The target was an integrating conjugative element protein of the PFL_4709 family, from Pseudomonadota.

Target sequence: MLRLLLSHAYLGLLLLALTSAGALAESITAASPVWVITDRWHPVRGEADRLIELDAPTRIEEDLSSRLSSDPGRAHVQVRSRLRGDVYQGLLQAYQDVTEAWRLGVAKIPAVVVDGRYVVYGEPDVVRAVDRVEQWRKAQP

Starting minibinder sequence: EEEIRILAEADRKEDLKRAEKVEAALAKLRRYAESGELDDEEVFGGLQGLYYPVREFPRRIRRNA

Computed backbone of the complex, before any changes:
């Protein structure tokens, strides 16, 4: 009796978990995720759900180009050998990050983006930027 | 206040089209990396094609600042 009731509760919880996962995904999309878009010259304090540094592709390519042979053929082989695994994935991710900031329509940095919708420019403290957004929301009719 | 804005889907259709093309090229390069069979021409040619589009956006931000 009790084990059968627990089995039905687990099956119900599993179905609710699957439904909740779908609802959670929608809530995460609608929730207040916090992104920071900046570069190395505009440091931002505080934690964010995502950090996008617009200069990351350049930094990675500078690292790939360091200490190369003066012979162009050997330099090419050196770069190709360095451009593997985590380095390669990191470069692609850096390009992806810049492209996502582009898609969002961010116009200035530093930028703190809240809820994928509200952006605070020129506030290099995430907590203060988020607080500004919350106060602005409350002030709206 | 000027420091807070709503990110609108402004009239950015051309920028969105360019971003979609860049994202498609990135997805292709990731698939090559996952397969483990990368030809140098495919890797460097693909990255070279992304080099200027990906840098145009940060340069635009600097001009608008």
């Amino acid at each position: 009796m009790l084990r059968l009731l627990l089995s039905h509760a687990y099956l119900g919880l599993l179905l609710l978990a699957l439904t909740s996962a779908g609802a959670l995904a929608e809530s995460i999309t609608a929730a207040s995720p916090v992104w920071v878009i900046t570069d190395r010259w505009h440091p931002v304090r505080g934690e964010a759900d995502r950090l996008i540094e617009l200069d990351a592709p350049t930094r990675i390519e500078e690292d790939l180009s360091s200490r190369l042979s003066s012979d162009p053929g050997r330099a090419h082989v050196q770069v190709r050998s360095r451009l593997r695994g985590d380095v390669y994935q990191g470069l692609l991710q850096a390009y992806q990050d810049v492209t996502e900031a582009w898609r969002l329509g961010v116009a200035k940095i530093p930028a703190v983006v809240v809820d994928g919708r509200y952006v605070v420019y020129g506030e290099p403290d995430v907590v203060r930027a988020v607080d500004r957004v919350e106060q602005w929301r409350k002030a709206q009719p | 206040e000027e420091e807070i804005r709503i990110l609108a889907e402004a009239d950015r259709k051309e920028d969105l089209k360019r971003a979609e093309k860049v994202e498609a090229a990135l997805a292709k390069l990731r698939r090559y990396a996952e397969s483990g069979e990368l030809d140098d021409e495919e890797v460097f040619g693909g990255l070279q094609g992304l080099y200027y589009p990906v840098r145009e956006f940060p340069r635009r931000i600097r001009r608008n600042a």

All structures and effects described here were computed, and none was confirmed by experiment.

The first candidate carried E3I, in the binder's first strand, where Glu3 made a backbone hydrogen bond with target Tyr121. Predicted affinity decreased relative to the starting design, which remained the current lead. Ile3 kept the bond, while binder Arg5 lost its packing against Tyr121; these contacts did not clearly explain the decrease.

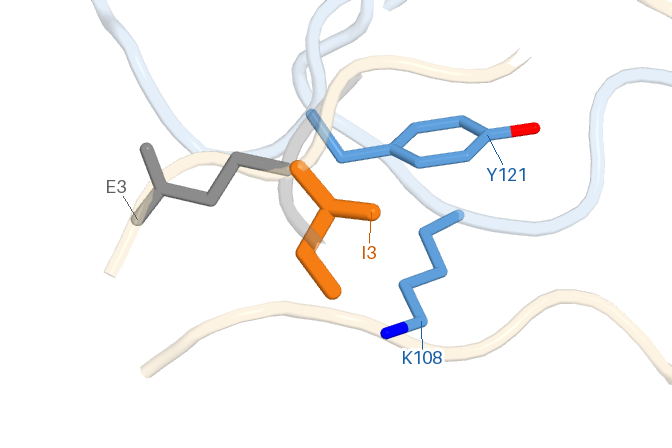
E3I beside target Lys108 and Tyr121, with the old side chain in gray, the new one in orange and target residues in blue. Only one of the repeated predictions is pictured each time, with dashes for its possible hydrogen bonds; the discussion ignores those that don't recur across predictions.

L7W altered a loop leucine that lay against target Leu104, Val113, Arg117 and Val119 and paired with the Arg117 backbone. The swap was computed to be strongly unfavorable and was dropped. The complex could not be modelled reliably, leaving the cause uncertain, although the bulky ring may have been hard to accommodate in this design.

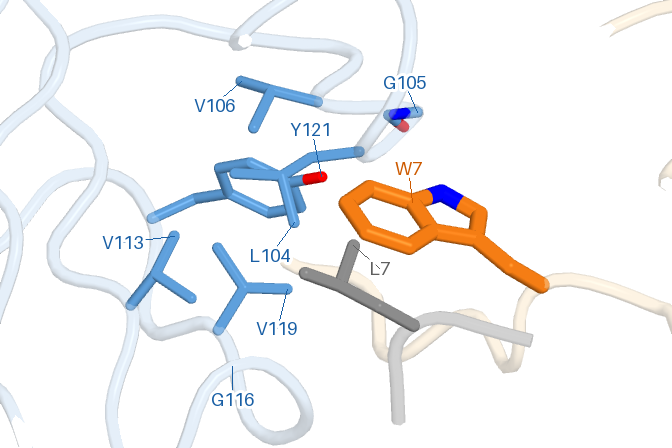
L7W overlaid on the earlier pose, near target Leu104, Val113 and Val119.

L7Q replaced the same leucine, with its largely nonpolar contacts, by glutamine. This was expected to hurt binding and was not kept. Gln7 stayed against target Leu104 and Arg117 and added a hydrogen bond to the Leu104 backbone, but left Val113 and Val119. Placing a polar amide by this hydrophobic patch probably cost more than the bond returned.

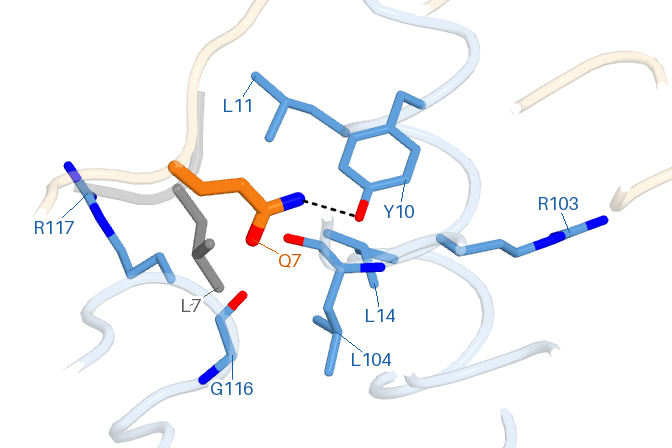
L7Q with target Arg103, Leu104 and Arg117.

In the first strand, R5L changed an arginine that paired with the backbone of target Val119 and rested on Tyr121. Predicted affinity fell, and Arg5 was retained. Leu5 preserved both interactions, so the local contacts offered no explanation. Farther away, binder Leu38 lost touch with target Tyr88.

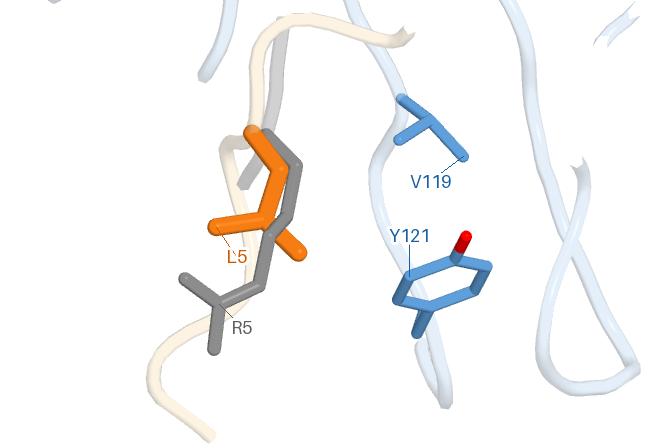
R5L with target Val119 and Tyr121.

N64Q lengthened a residue at the end of the binder's second helix that had no stable contact with the target. Predicted affinity was essentially unchanged, and the current lead stood. Gln64 reached target Lys108 and made backbone hydrogen bonds with His42 and Ile109, without apparent net benefit.

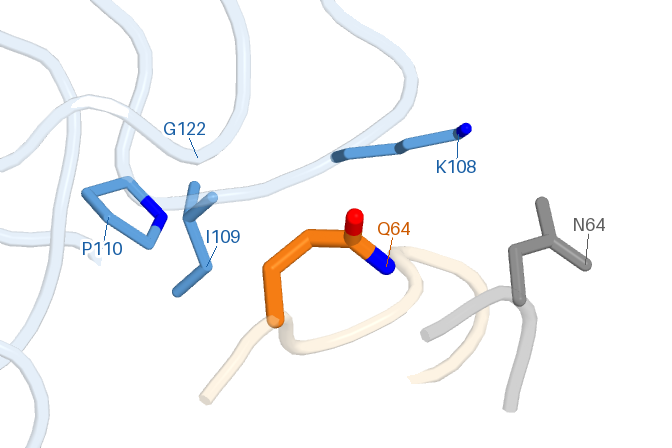
N64Q near target Lys108 and Ile109, with the old binder overlaid on the new pose.

The next candidate, F44Y, added a hydroxyl to a second-helix ring that sat against target His76, Val79 and Arg80. It was computed to be unfavorable and was discarded. Tyr44 held no lasting contact, and binder Leu47 came away from target Leu91. The site may have suited a wholly nonpolar ring, since burying a hydroxyl without a partner is costly.

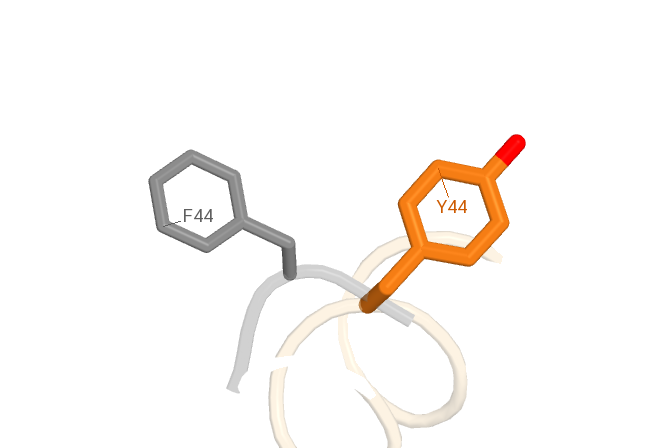
F44Y with the old binder overlaid on the new pose and no target residue near enough to be drawn.

Arg55, also in the second helix, hydrogen-bonded to target Thr58 and formed a salt bridge with Glu61 before the swap R55L. A large decrease in predicted affinity followed, and the swap was rejected. Leu55 found no stable partner, and binder Leu16 and Glu23 lost packing on target Arg103 and Thr99, respectively. Leucine probably left this polar patch unsatisfied.

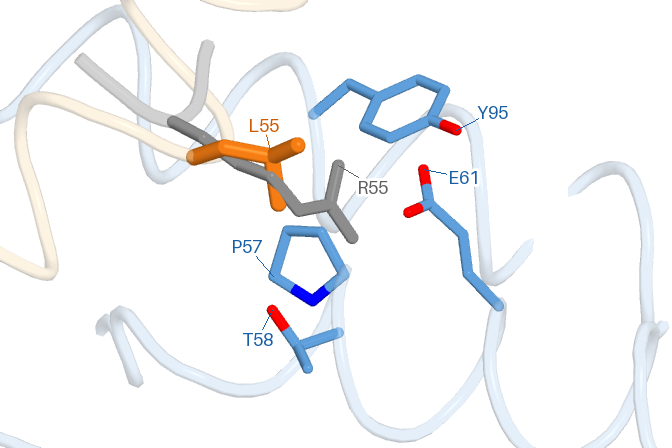
R55L with target Thr58, Glu61 and Tyr95.

I4P put proline into the first strand, where Ile4 touched target Val120, Arg132 and Trp136. The computed effect was neutral, so the current lead was unchanged. Pro4 kept those neighbors, added Val133 and made a backbone hydrogen bond to Trp136, while binder Glu3 lost its pairing with target Tyr121. The added contacts may have offset the poorer strand pairing.

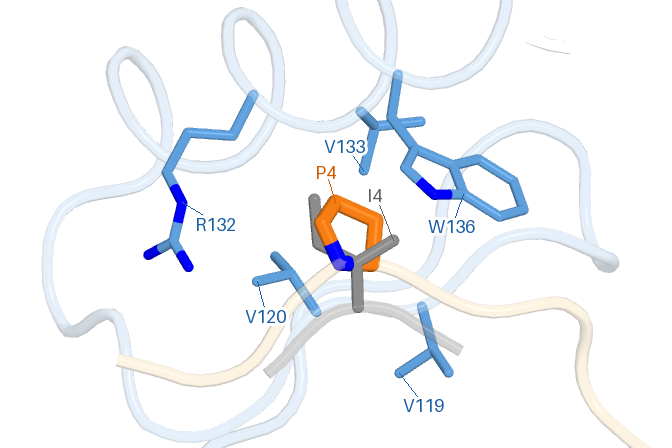
I4P with target Val120, Arg132, Val133 and Trp136.

In the binder's first helix, R30Y replaced an arginine that hydrogen-bonded to target Gln89 and Gln93 and lay across Leu92. The swap was expected to hurt binding severely and was abandoned. No dependable binding arrangement emerged, so any explanation was tentative; a rigid ring may have been unable to serve the glutamines as flexible arginine had.

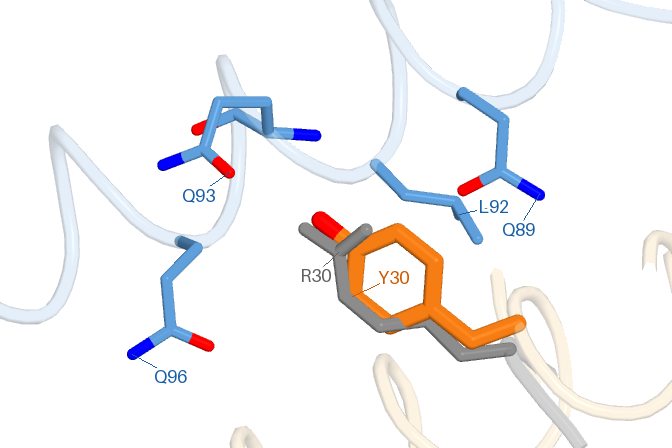
R30Y overlaid on the earlier pose, near target Gln89, Leu92 and Gln93.

L38W enlarged a residue in the loop between the binder's helices, where Leu38 touched target Tyr88. Predicted affinity increased, and this candidate became the current lead. Trp38 kept Tyr88 and extended to target Arg84, which also formed a salt bridge with binder Asp40. The broad indole ring probably covered surface that leucine could not reach.

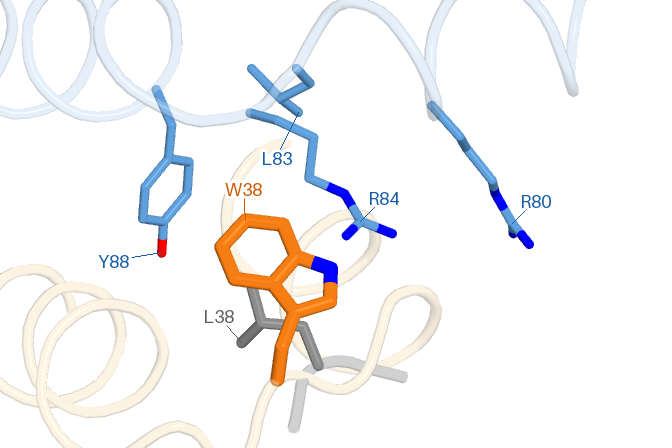
L38W with target Arg80, Leu83, Arg84 and Tyr88.

With Trp38 in place, I6M changed a first-strand residue resting on target Tyr118 and Trp136. It was expected neither to help nor to hurt, and was not adopted. Met6 met the same aromatic rings, suggesting that either hydrophobic side chain could serve.

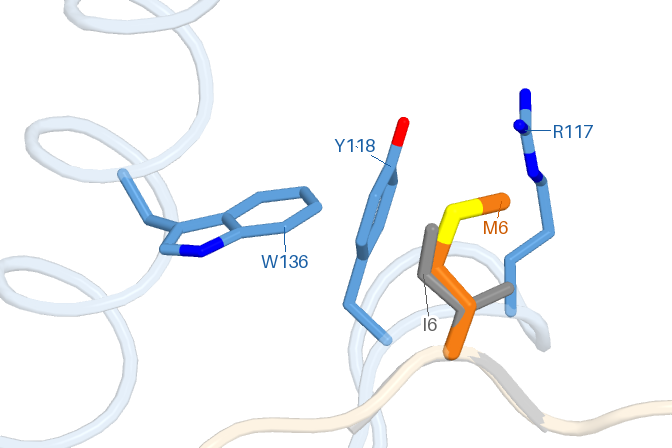
I6M with target Arg117, Tyr118 and Trp136.

E41Y fell early in the second helix, where Glu41 had no persistent target contact. Predicted affinity stayed about level, and Glu41 was kept. Tyr41 did not engage the target either, consistent with a position outside the interface.

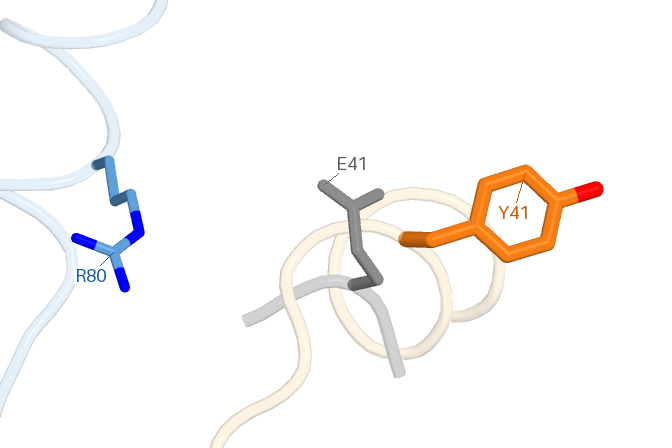
E41Y with target Arg80.

Leu29, in the first helix, packed against target Leu92 and made a backbone hydrogen bond to Tyr88; L29F made it aromatic. This was computed to be highly unfavorable and was not carried forward. Phe29 kept both interactions, and binder Leu7 lost target Val113, which hardly accounted for so large an effect. The ring may have strained the local packing.

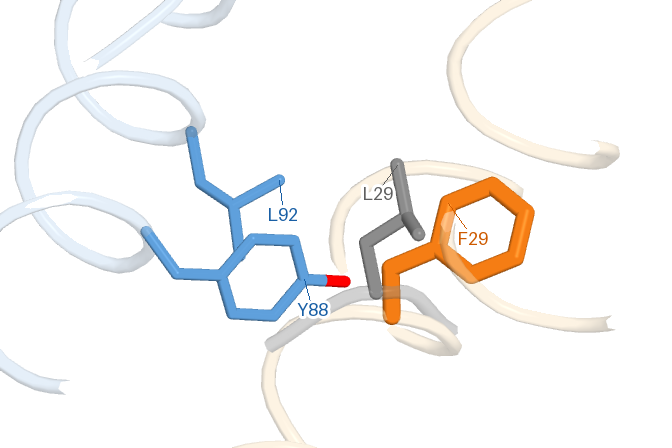
L29F with target Tyr88 and Leu92.

L7W was then tried in the Trp38 background, again replacing the leucine that touched target Leu104, Val113, Arg117 and Val119. This time predicted affinity was little changed, and Leu7 stayed. Trp7 only grazed Arg117, Tyr118 and Val119, and backbone pairing with Arg117 and Tyr121 was lost. The contacts did not explain this tolerance, and the contrast with the earlier attempt suggested that the effect depended on the surrounding design or on uncertainty in the prediction.

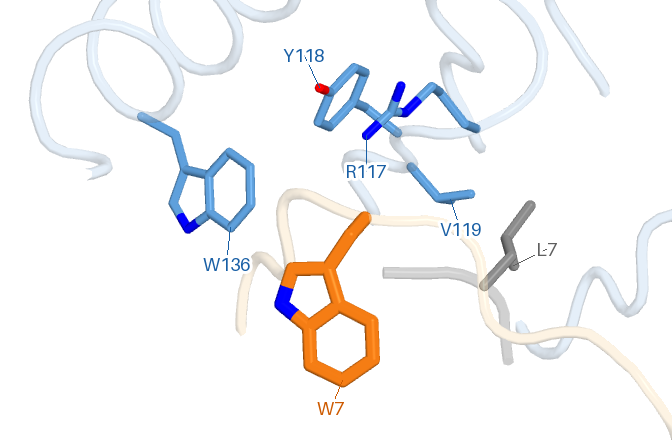
L7W near target Arg117, Tyr118 and Val119, with the old binder overlaid on the new pose.

P58K replaced a proline in the second helix that touched target Leu54 and Val98. The swap was expected to help binding greatly and joined L38W in the current lead. Lys58 stayed against Leu54 and hydrogen-bonded to target Thr58, while binder Arg55 lost its salt bridge to target Glu61. Elsewhere, binder Trp38 and Asp40 left target Arg84 for Leu83 and His76, respectively, and binder Glu20 formed a salt bridge with target Arg103. Lysine probably suited the mixed surface by offering both a hydrocarbon stem and a polar tip, and removing proline may also have regularized the helix.

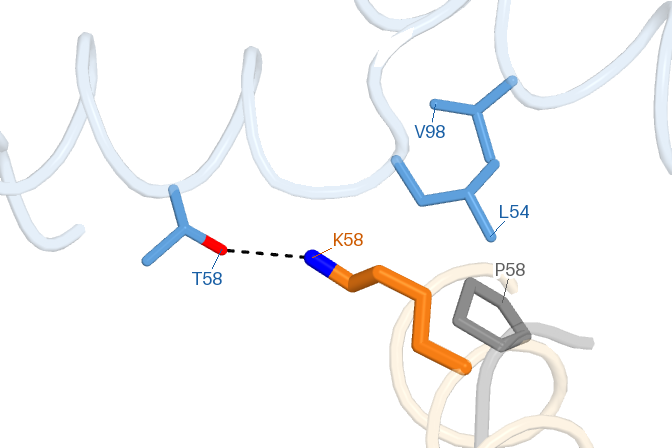
P58K with target Leu54, Thr58 and Val98.

The adjacent binder residue, Phe57, lay against target Val98 and Trp102 and was changed by F57Y. The swap was computed to be neutral and was not retained. Tyr57 kept that packing and hydrogen-bonded to the backbone of target Val106, which may only have repaid the cost of taking the hydroxyl out of water.

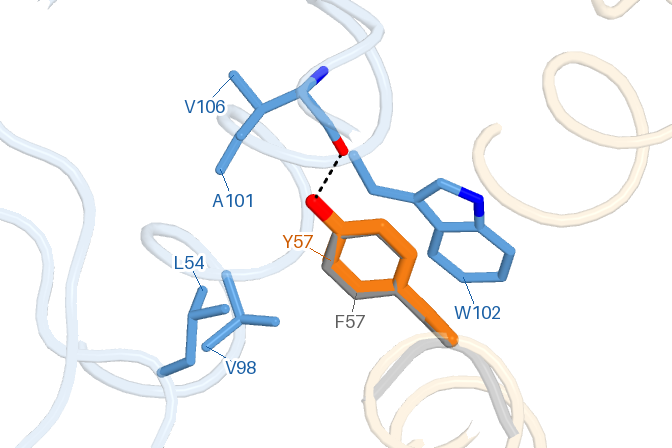
F57Y with target Val98, Trp102 and Val106.

A33Y enlarged a small first-helix residue that touched target Tyr88. Predicted affinity did not appreciably move, and the current lead was kept. Tyr33 also reached target Gly85 and Gln89, so there seemed to be room for a ring but little to gain from it.

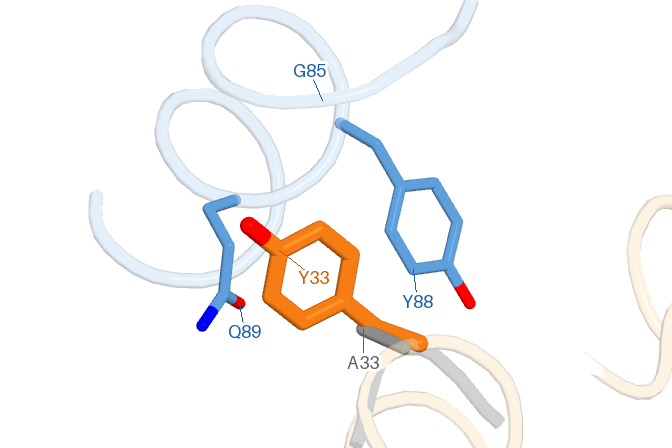
A33Y with target Gly85, Tyr88 and Gln89.

The best design overall was L38W/P58K, with a confidently modelled interface and much higher predicted affinity than the starting design.

Final sequence: EEEIRILAEADRKEDLKRAEKVEAALAKLRRYAESGEWDDEEVFGGLQGLYYPVREFKRRIRRNA

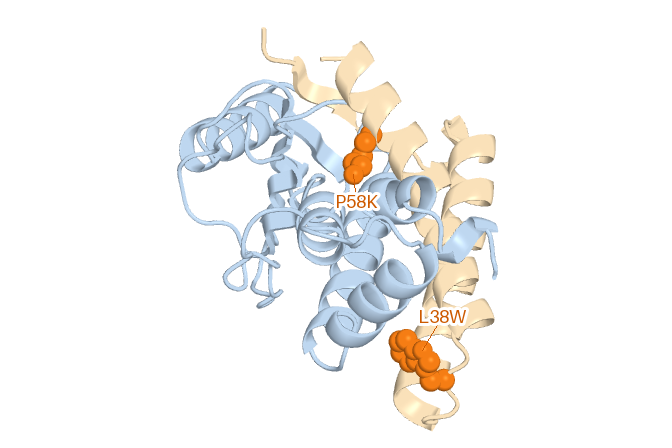
The whole final complex, with the target in pale blue, the binder in pale orange and the side chains that differ from the start as orange spheres.

Taken together, the predictions favored a binder that paired a strand with the backbone of target Arg117, Val119 and Tyr121 and laid two helices across the surface from Tyr88 to Arg103. They favored tryptophan at binder position 38, against target Arg80, Leu83 and Tyr88, and lysine at 58, packing on target Leu54 while hydrogen-bonding to Thr58. Nonpolar side chains suited binder positions 7, 29 and 44: leucine by target Leu104 and Val119, leucine by Leu92, and phenylalanine by His76 and Val79. Glutamate was preferred at 3 and arginine at 5, 30 and 55, although Arg55 had no steady target contact in the final model.

The predictions argued against added polarity at binder positions 7 and 44, aromatic rings at 29 and 30, and aliphatic replacements at 3, 5 and 55. Tryptophan at 7 was neutral at best. Positions 4, 6, 33, 41, 57 and 64 tolerated the swaps tried, but even added contacts there brought no predicted gain.